# Mutating a minibinder against TusD

The target was sulfurtransferase complex subunit TusD from Thalassotalea.

Target sequence: MKTIAVMITSSPLSNLTATSIALVEQLAARYDTEVIGVFFYQEGALNASASTAIPADEYQTIKQWQTLHQAHSIPLHLCITAAEKRGLSDDWQDSTNILPEFTVSGLGEFVSLYSAADQVIQL

Starting binder sequence: SNDEVYPLGGTPVSQEDLEKLLFKFLEENGMTYGELAKLMDNPESMQEVMEQIKEFMKKEVAERRRRRQ

Folding the sequences together gives this model.
């Protein structure tokens, strides 16, 4: 079993993100690989926003991440500093604008994920 | 969370223990936590340092296991 971590730096509106989702789905479906986590930082942090409204006739990036998490139990790690820089917070006026499938994570969790994986793929 | 366990080269290690190893690496290499955090903005530099950290952690875990036997 080969463990894989995936790093996402592209926004939910980028065609690259759709490609990244397809890759994660294919890796999770293989019997010889396990995706142990996906880490979102830089513009990738916007994938975790509860406020993003993608028109119904476009690729549903956010729903695809949610489906991957639910179907394969893949942890979705949201970089806390990238999130805060982009207006995303767990503690915004006693509420959150971060989707529940994402776990707010720091540098320590990033290092842990990177170090535990046999291979790291940055997209 | 600190309760998560990570398979570091086939050895289960807690998030807390991995963070302790990270700070040991930083201290031994004269690097601050803040300096490492800034590397996340530069993927090429980040990758090089992260591979060094990963190798350090694997060696430390393997050595600690041998000492406890």

All structures and binding effects described here were computed, not measured.

## Round 1: proline 7 to lysine

This mutation was predicted to strengthen binding. Position 7, in the binder's strand, only grazed target Ala116 as either residue, but the pose shifted. Binder Tyr6 moved from target Ser112 to Leu113, and binder Gln15 gained packing on target Leu113 and a hydrogen bond to Glu109. Some packing on target Leu107 and Phe110 was lost. Removing proline's backbone constraint may have let the binder settle differently. Lys7 entered the working design.

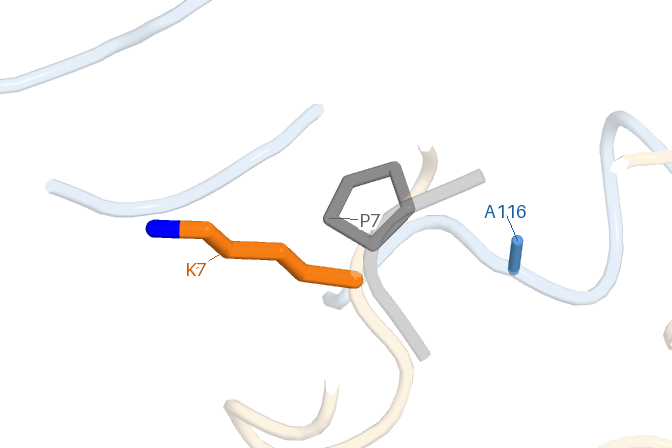
Proline 7 to lysine beside target Ala116, with the old side chain gray, the new one orange and the target blue. The close-ups each come from a single predicted structure, whose polar contacts are dashed; the text goes by what most predictions agree on, which may be fewer bonds.

## Round 2: tyrosine 6 to glutamate, glutamate 19 to aspartate, leucine 22 to lysine, isoleucine 53 to glutamine

Predicted affinity fell sharply, and the variant could not be placed reliably on the target. Binder Tyr6 had rested against target Leu113 and Ala116, and binder Leu22, in the first helix, against target Gly108, Val111 and Ser112. Burying charges on this largely nonpolar surface was probably costly. None of the mutations was kept.

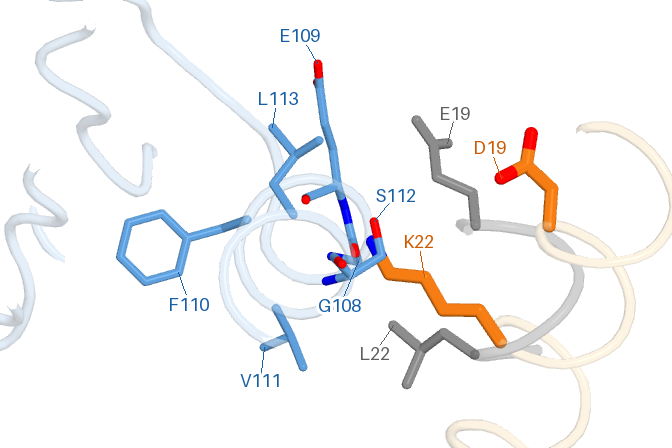
Leucine 22 to lysine and glutamate 19 to aspartate, overlaid on the earlier pose near target Gly108 through Leu113.

## Round 3: tyrosine 33 to tryptophan, leucine 36 to phenylalanine, lysine 54 to alanine

The variant was expected to be a weaker binder and was set aside. Both new rings, in the binder's second helix, lay against target Leu107. In the third helix, binder Ala54 still touched target Ser115 but lacked lysine's hydrogen bonds to the backbone of target Ser115 and Ala117. Losing that polar anchor was a plausible cause, although it was not tested alone.

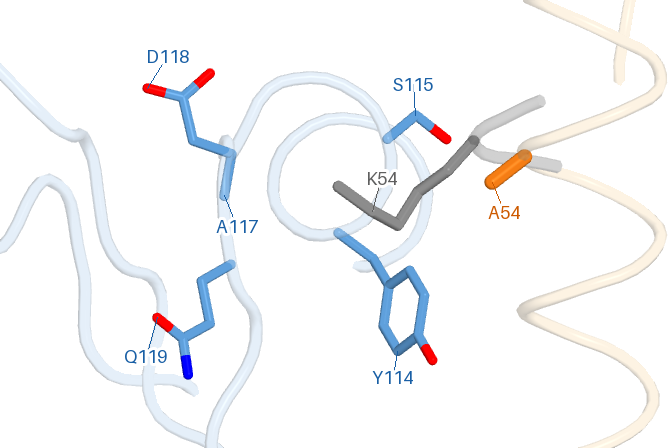
Lysine 54 to alanine near target Ser115, Ala117 and Asp118.

## Round 4: glutamine 15 to glycine, leucine 18 to glutamine, leucine 22 to phenylalanine

These first-helix mutations were predicted to weaken binding greatly, leaving no dependable pose. Binder Gln15 had hydrogen-bonded to target Glu109, and binder Leu18 had covered target Ser112, Leu113 and Ala116. Glycine removed that bonding side chain and may have loosened the helix, while glutamine made a packing position polar. The working design stayed as it was.

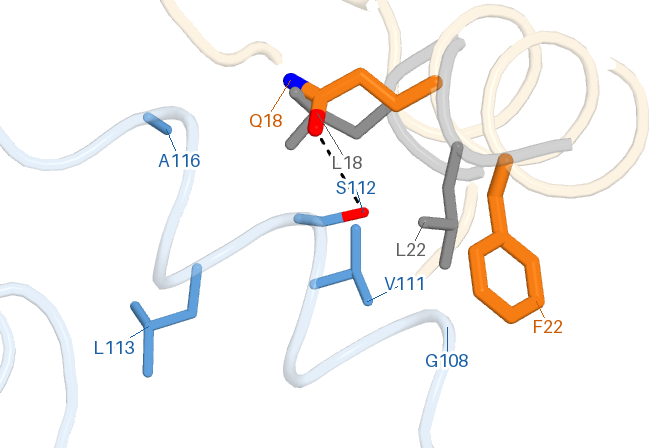
Leucine 22 to phenylalanine and leucine 18 to glutamine, with target Gly108, Val111, Ser112, Leu113 and Ala116.

## Round 5: leucine 22 to tyrosine, tyrosine 33 to glutamate, methionine 50 to leucine

Predicted binding was greatly improved. Binder Tyr22 retained contact with target Gly108 and Val111, though not Ser112. Binder Glu33 replaced packing on target Gly108 with a hydrogen bond to its backbone. In the third helix, binder Leu50 reached target Val111 as well as Tyr114, suggesting that the branched side chain fitted this hydrophobic patch better. Binder Met40 also gained contact with target Leu107. All three mutations were carried forward.

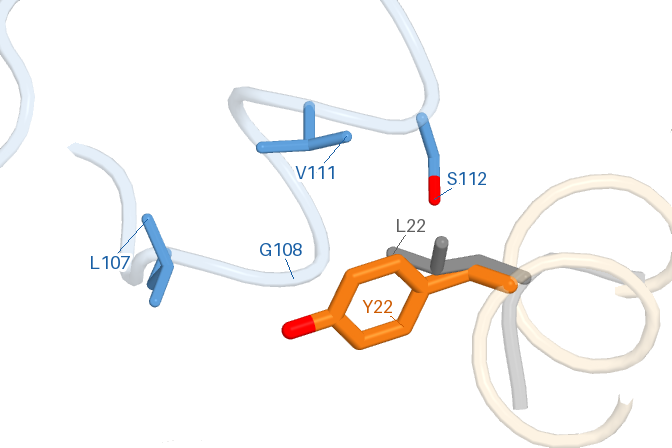
Leucine 22 to tyrosine beside target Leu107, Gly108, Val111 and Ser112.

## Round 6: leucine 18 to valine, glutamate 33 to aspartate, isoleucine 53 to glutamine

This combination was expected to be a much weaker binder, and no trustworthy complex emerged. The shorter side chains may have fallen short of their partners: target Ser112 and Ala116 for binder position 18, and the target Gly108 backbone for position 33. Glutamine also put a polar amide where binder Ile53 had met target Val111. The set was dropped.

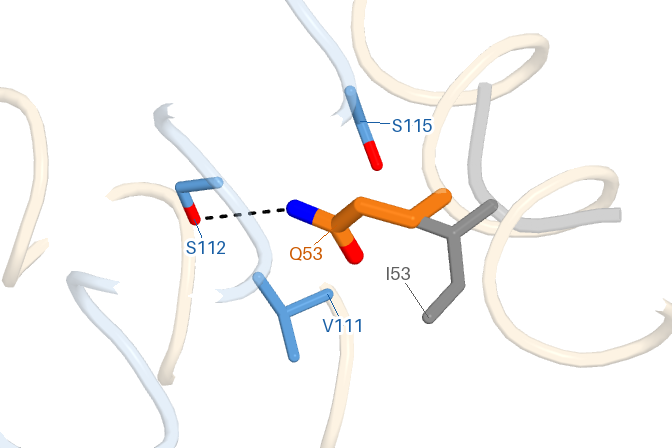
Isoleucine 53 to glutamine near target Val111, Ser112 and Ser115.

## Round 7: lysine 7 to arginine, leucine 8 to phenylalanine, glutamate 19 to lysine, leucine 50 to phenylalanine

Predicted affinity fell steeply, so the working design was retained. Binder Lys19 removed a like-charge pairing with target Glu109 but formed no salt bridge, and binder Phe8 added contact with target Ser115. Binder Phe50 kept target Tyr114 while trading Val111 for Met7. The bond from binder Glu33 to target Gly108 disappeared, as did some first-helix packing. The bulkier rings may have displaced neighbouring contacts.

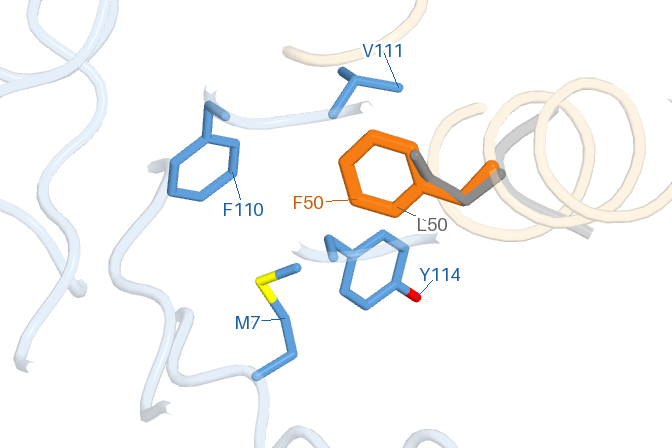
Leucine 50 to phenylalanine among target Met7, Phe110, Val111 and Tyr114.

## Round 8: methionine 40 to arginine, leucine 50 to phenylalanine, lysine 54 to arginine

Predicted binding was severely reduced, and the binder's placement became uncertain. Binder Met40, in the second helix, had nestled against target Tyr41, Leu107 and Val111, probably a poor environment for a charge. The larger residues at binder positions 50 and 54 could also have disturbed the third helix's packing and hydrogen bonds. Nothing was carried forward.

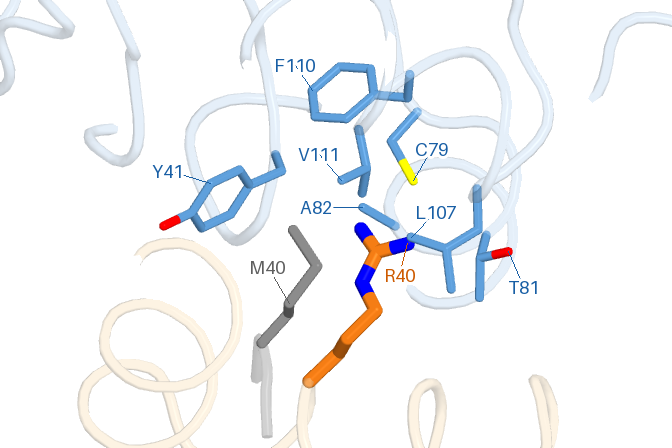
Methionine 40 to arginine near target Tyr41, Leu107, Phe110 and Val111.

## Round 9: tyrosine 6 to isoleucine, methionine 40 to tryptophan, glutamine 47 to aspartate, methionine 57 to threonine

Together these were predicted to weaken binding drastically, and they were discarded. Without a reliable pose, only the old contacts offered clues. Rigid tryptophan may not have fitted where flexible binder Met40 had sat. The other mutations altered binder residues that had packed against target Leu113, Ala116 and Ser115 or hydrogen-bonded to target Gln122.

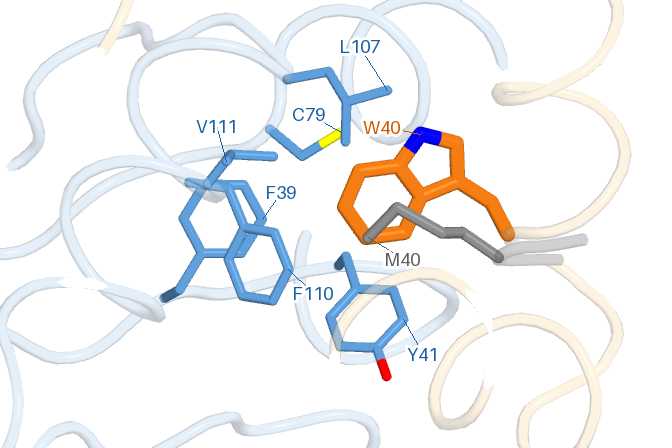
Methionine 40 to tryptophan among target Phe39, Tyr41, Leu107 and Phe110.

## Round 10: leucine 50 to methionine

Predicted affinity fell with this reversion. Binder Met50 touched target Val111 and Tyr114 just as leucine had, so its own contacts did not explain the difference. Elsewhere, binder Glu33 lost its bond to target Gly108, while contacts with target Phe110 and Ser112 appeared. This single mutation showed that the predictions preferred leucine here, perhaps because it is less flexible. Leu50 stayed.

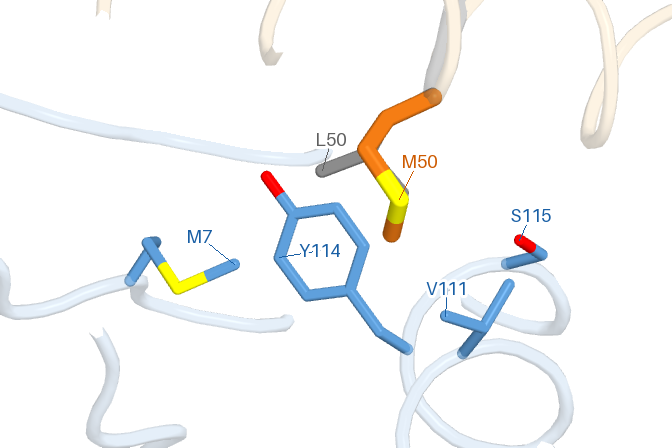
Leucine 50 to methionine beside target Met7, Val111, Tyr114 and Ser115.

## Round 11: glutamate 19 to alanine, glutamate 33 to isoleucine, methionine 46 to phenylalanine

The result was expected to be a far weaker binder and was not adopted. Binder Phe46, in the third helix, exchanged target Thr9 for Tyr41, Leu107 and Phe110. However, binder Ile33 lacked the bond to target Gly108, binder Ala19 had no lasting contact, and binder Gln15 lost its bond to target Glu109. The strand also lost packing on target Leu113 and Ala116. The added hydrophobic contact apparently could not offset these losses.

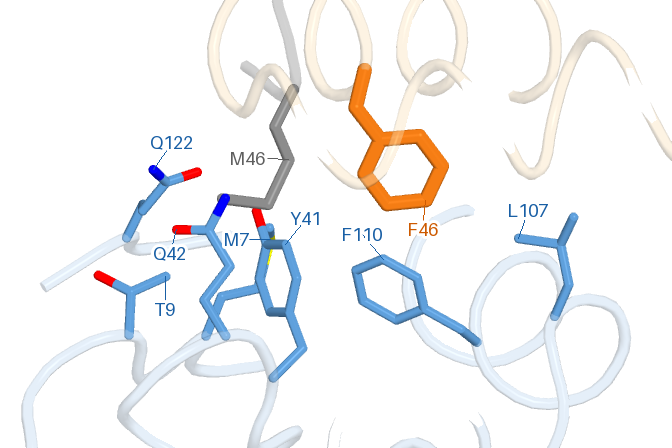
Methionine 46 to phenylalanine near target Thr9, Tyr41, Leu107 and Phe110.

## Round 12: leucine 8 to valine, alanine 37 to glutamate, glutamate 51 to glutamine, methionine 57 to phenylalanine

Predicted affinity rose. In the second helix, where alanine had scarcely reached the target, binder Glu37 lay against target Thr81 and formed a salt bridge with Lys85. In the third, binder Phe57 spanned target Ser112 as well as Ser115. Binder Val8 still touched target Ala116, and position 51 remained without a stable partner.

Binder Asp41 gained a hydrogen bond to target Tyr41, and binder Lys54 one to the target Asp118 backbone. Charge pairing and broader packing may have outweighed the losses, which included the bond from binder Glu33 to target Gly108, but no mutation could be credited alone. All four joined the working design.

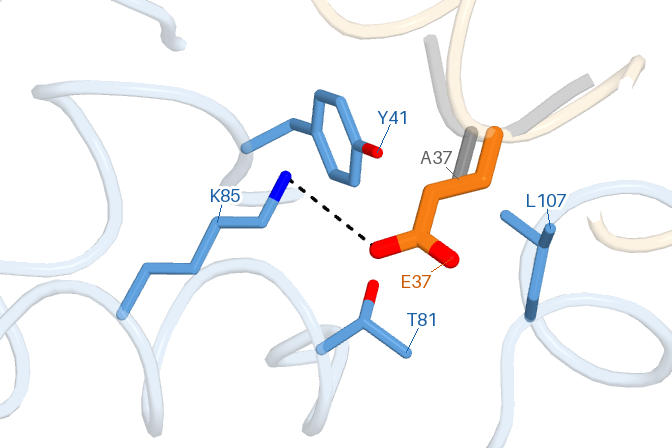
Alanine 37 to glutamate with target Tyr41, Thr81, Lys85 and Leu107.

## Round 13: glutamate 19 to aspartate, tyrosine 22 to phenylalanine, asparagine 42 to leucine

Predicted binding was greatly reduced, with no convincing pose, and the mutations were dropped. The old contacts explained little. Binder Glu19 and the loop residue Asn42 had only brushed the target, and binder Tyr22 had met target Gly108 and Val111 without a hydrogen bond. Aspartate's poorer helix propensity or an altered loop might have contributed.

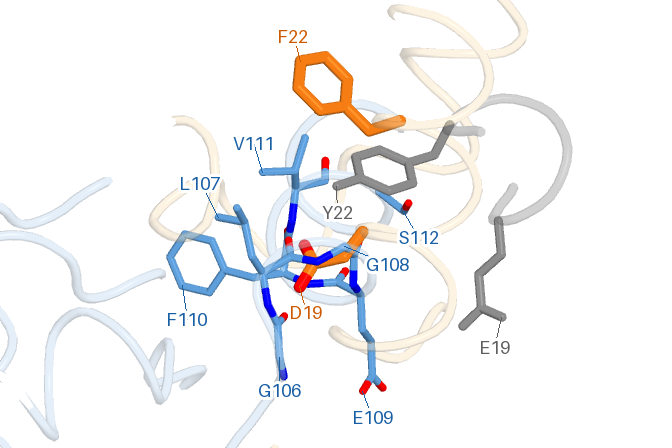
Tyrosine 22 to phenylalanine and glutamate 19 to aspartate, superimposed on the earlier pose beside target Gly106 through Ser112.

## Round 14: methionine 40 to tyrosine, proline 43 to leucine, isoleucine 53 to leucine, phenylalanine 57 to glutamine

These mutations were predicted to weaken binding substantially and gave no well-defined complex. As in rounds 8 and 9, a larger side chain may have fitted poorly in place of binder Met40. Replacing binder Ile53 and Phe57 also risked their packing along target Val111, Ser112 and Ser115. The working design was unchanged.

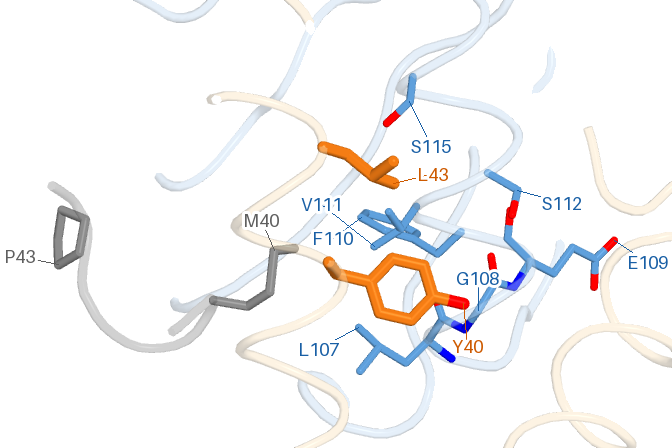
Methionine 40 to tyrosine and proline 43 to leucine, overlaid on the earlier pose with target Leu107 through Ser112 and Ser115.

## Round 15: leucine 18 to isoleucine, glutamate 37 to asparagine, methionine 46 to phenylalanine, phenylalanine 57 to glutamine

Predicted affinity fell a long way, and the pose was unresolved. Neutral binder Asn37 could not preserve the salt bridge to target Lys85. The other mutations reshaped side chains that had rested on target Ala116, Met7, Ser112 and Ser115, so several losses may have added up. The variant was set aside.

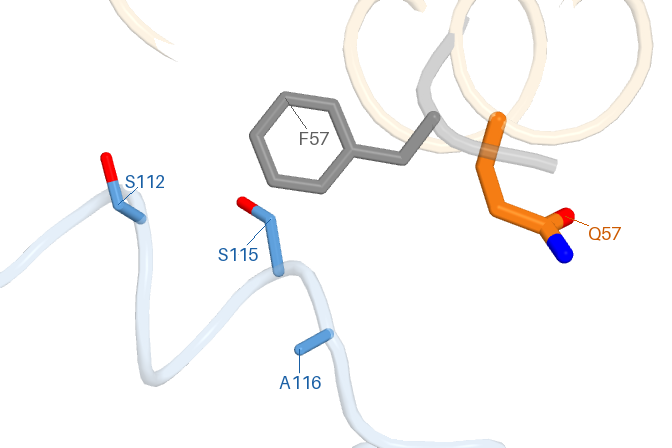
Phenylalanine 57 to glutamine, placed on the earlier pose beside target Ser112, Ser115 and Ala116.

## Round 16: leucine 36 to threonine, glutamine 47 to leucine, lysine 54 to glutamate

This variant was expected to be a much weaker binder and had no reliable placement. Binder Lys54 had hydrogen-bonded to the backbone of target Ala117 and Asp118. Glutamate could not donate those bonds and may have been repelled by the aspartate. Threonine probably also covered target Leu107 less well than binder Leu36 had. These mutations were not kept.

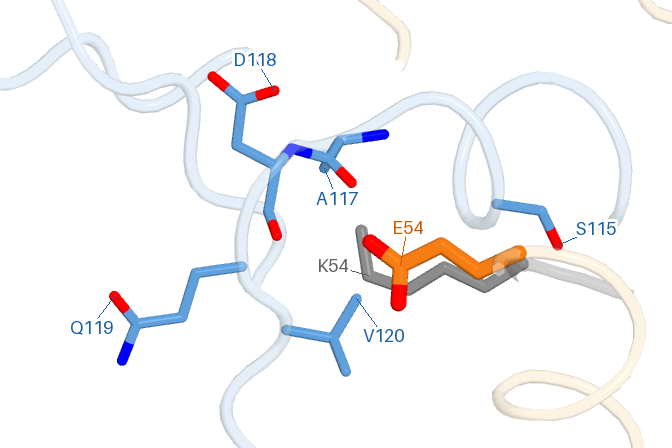
Lysine 54 to glutamate, overlaid on the earlier pose near target Ser115, Ala117 and Asp118.

## The final design

The working design from round 12 was the best overall, with predicted binding far stronger than at the start. It carried Lys7, Val8, Tyr22, Glu33, Glu37, Leu50, Gln51 and Phe57, and its interface was modelled with confidence.

Final binder sequence: SNDEVYKVGGTPVSQEDLEKLYFKFLEENGMTEGELEKLMDNPESMQEVLQQIKEFFKKEVAERRRRRQ

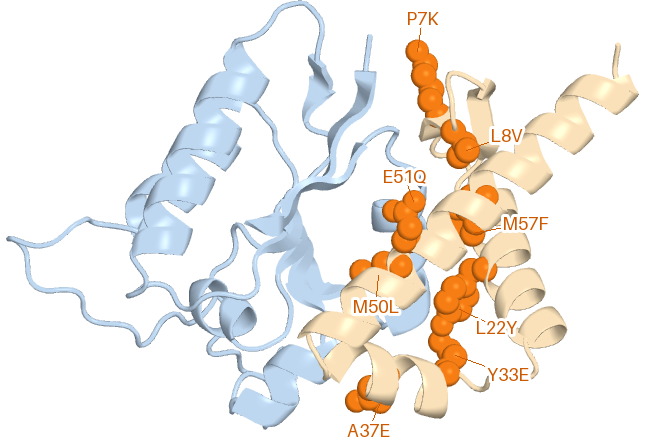
The whole final complex, with the target pale blue, the binder pale orange and side chains that differ from the start as orange spheres.

## What the predictions favored against TusD

The predictions favored hydrophobic coverage of the target helix from Leu107 to Ala116. Binder Leu36 and Met40 covered target Leu107, while binder Tyr22, Met40, Leu50 and Ile53 surrounded target Val111. Binder Leu50 also met target Tyr114 and was preferred to methionine in a direct comparison. Farther along, the binder's aromatic Tyr6 and Phe57 and aliphatic Val8 and Leu18 covered target Ser112, Leu113, Ser115 and Ala116.

Around that core, the favored design used polar anchors: an amide at binder position 15 for target Glu109, acids at binder positions 37 and 41 for target Lys85, and lysine at binder position 54 for the target backbone at Ala117 and Asp118. In the binder's strand, lysine was preferred to proline at position 7.

The predictions disfavored variants that put charged or polar groups at the binder's packing positions, enlarged Met40, placed phenylalanine at 22, 46 or 50, or replaced Lys54. Those mutations always came with others, so each remained a caution rather than an isolated effect.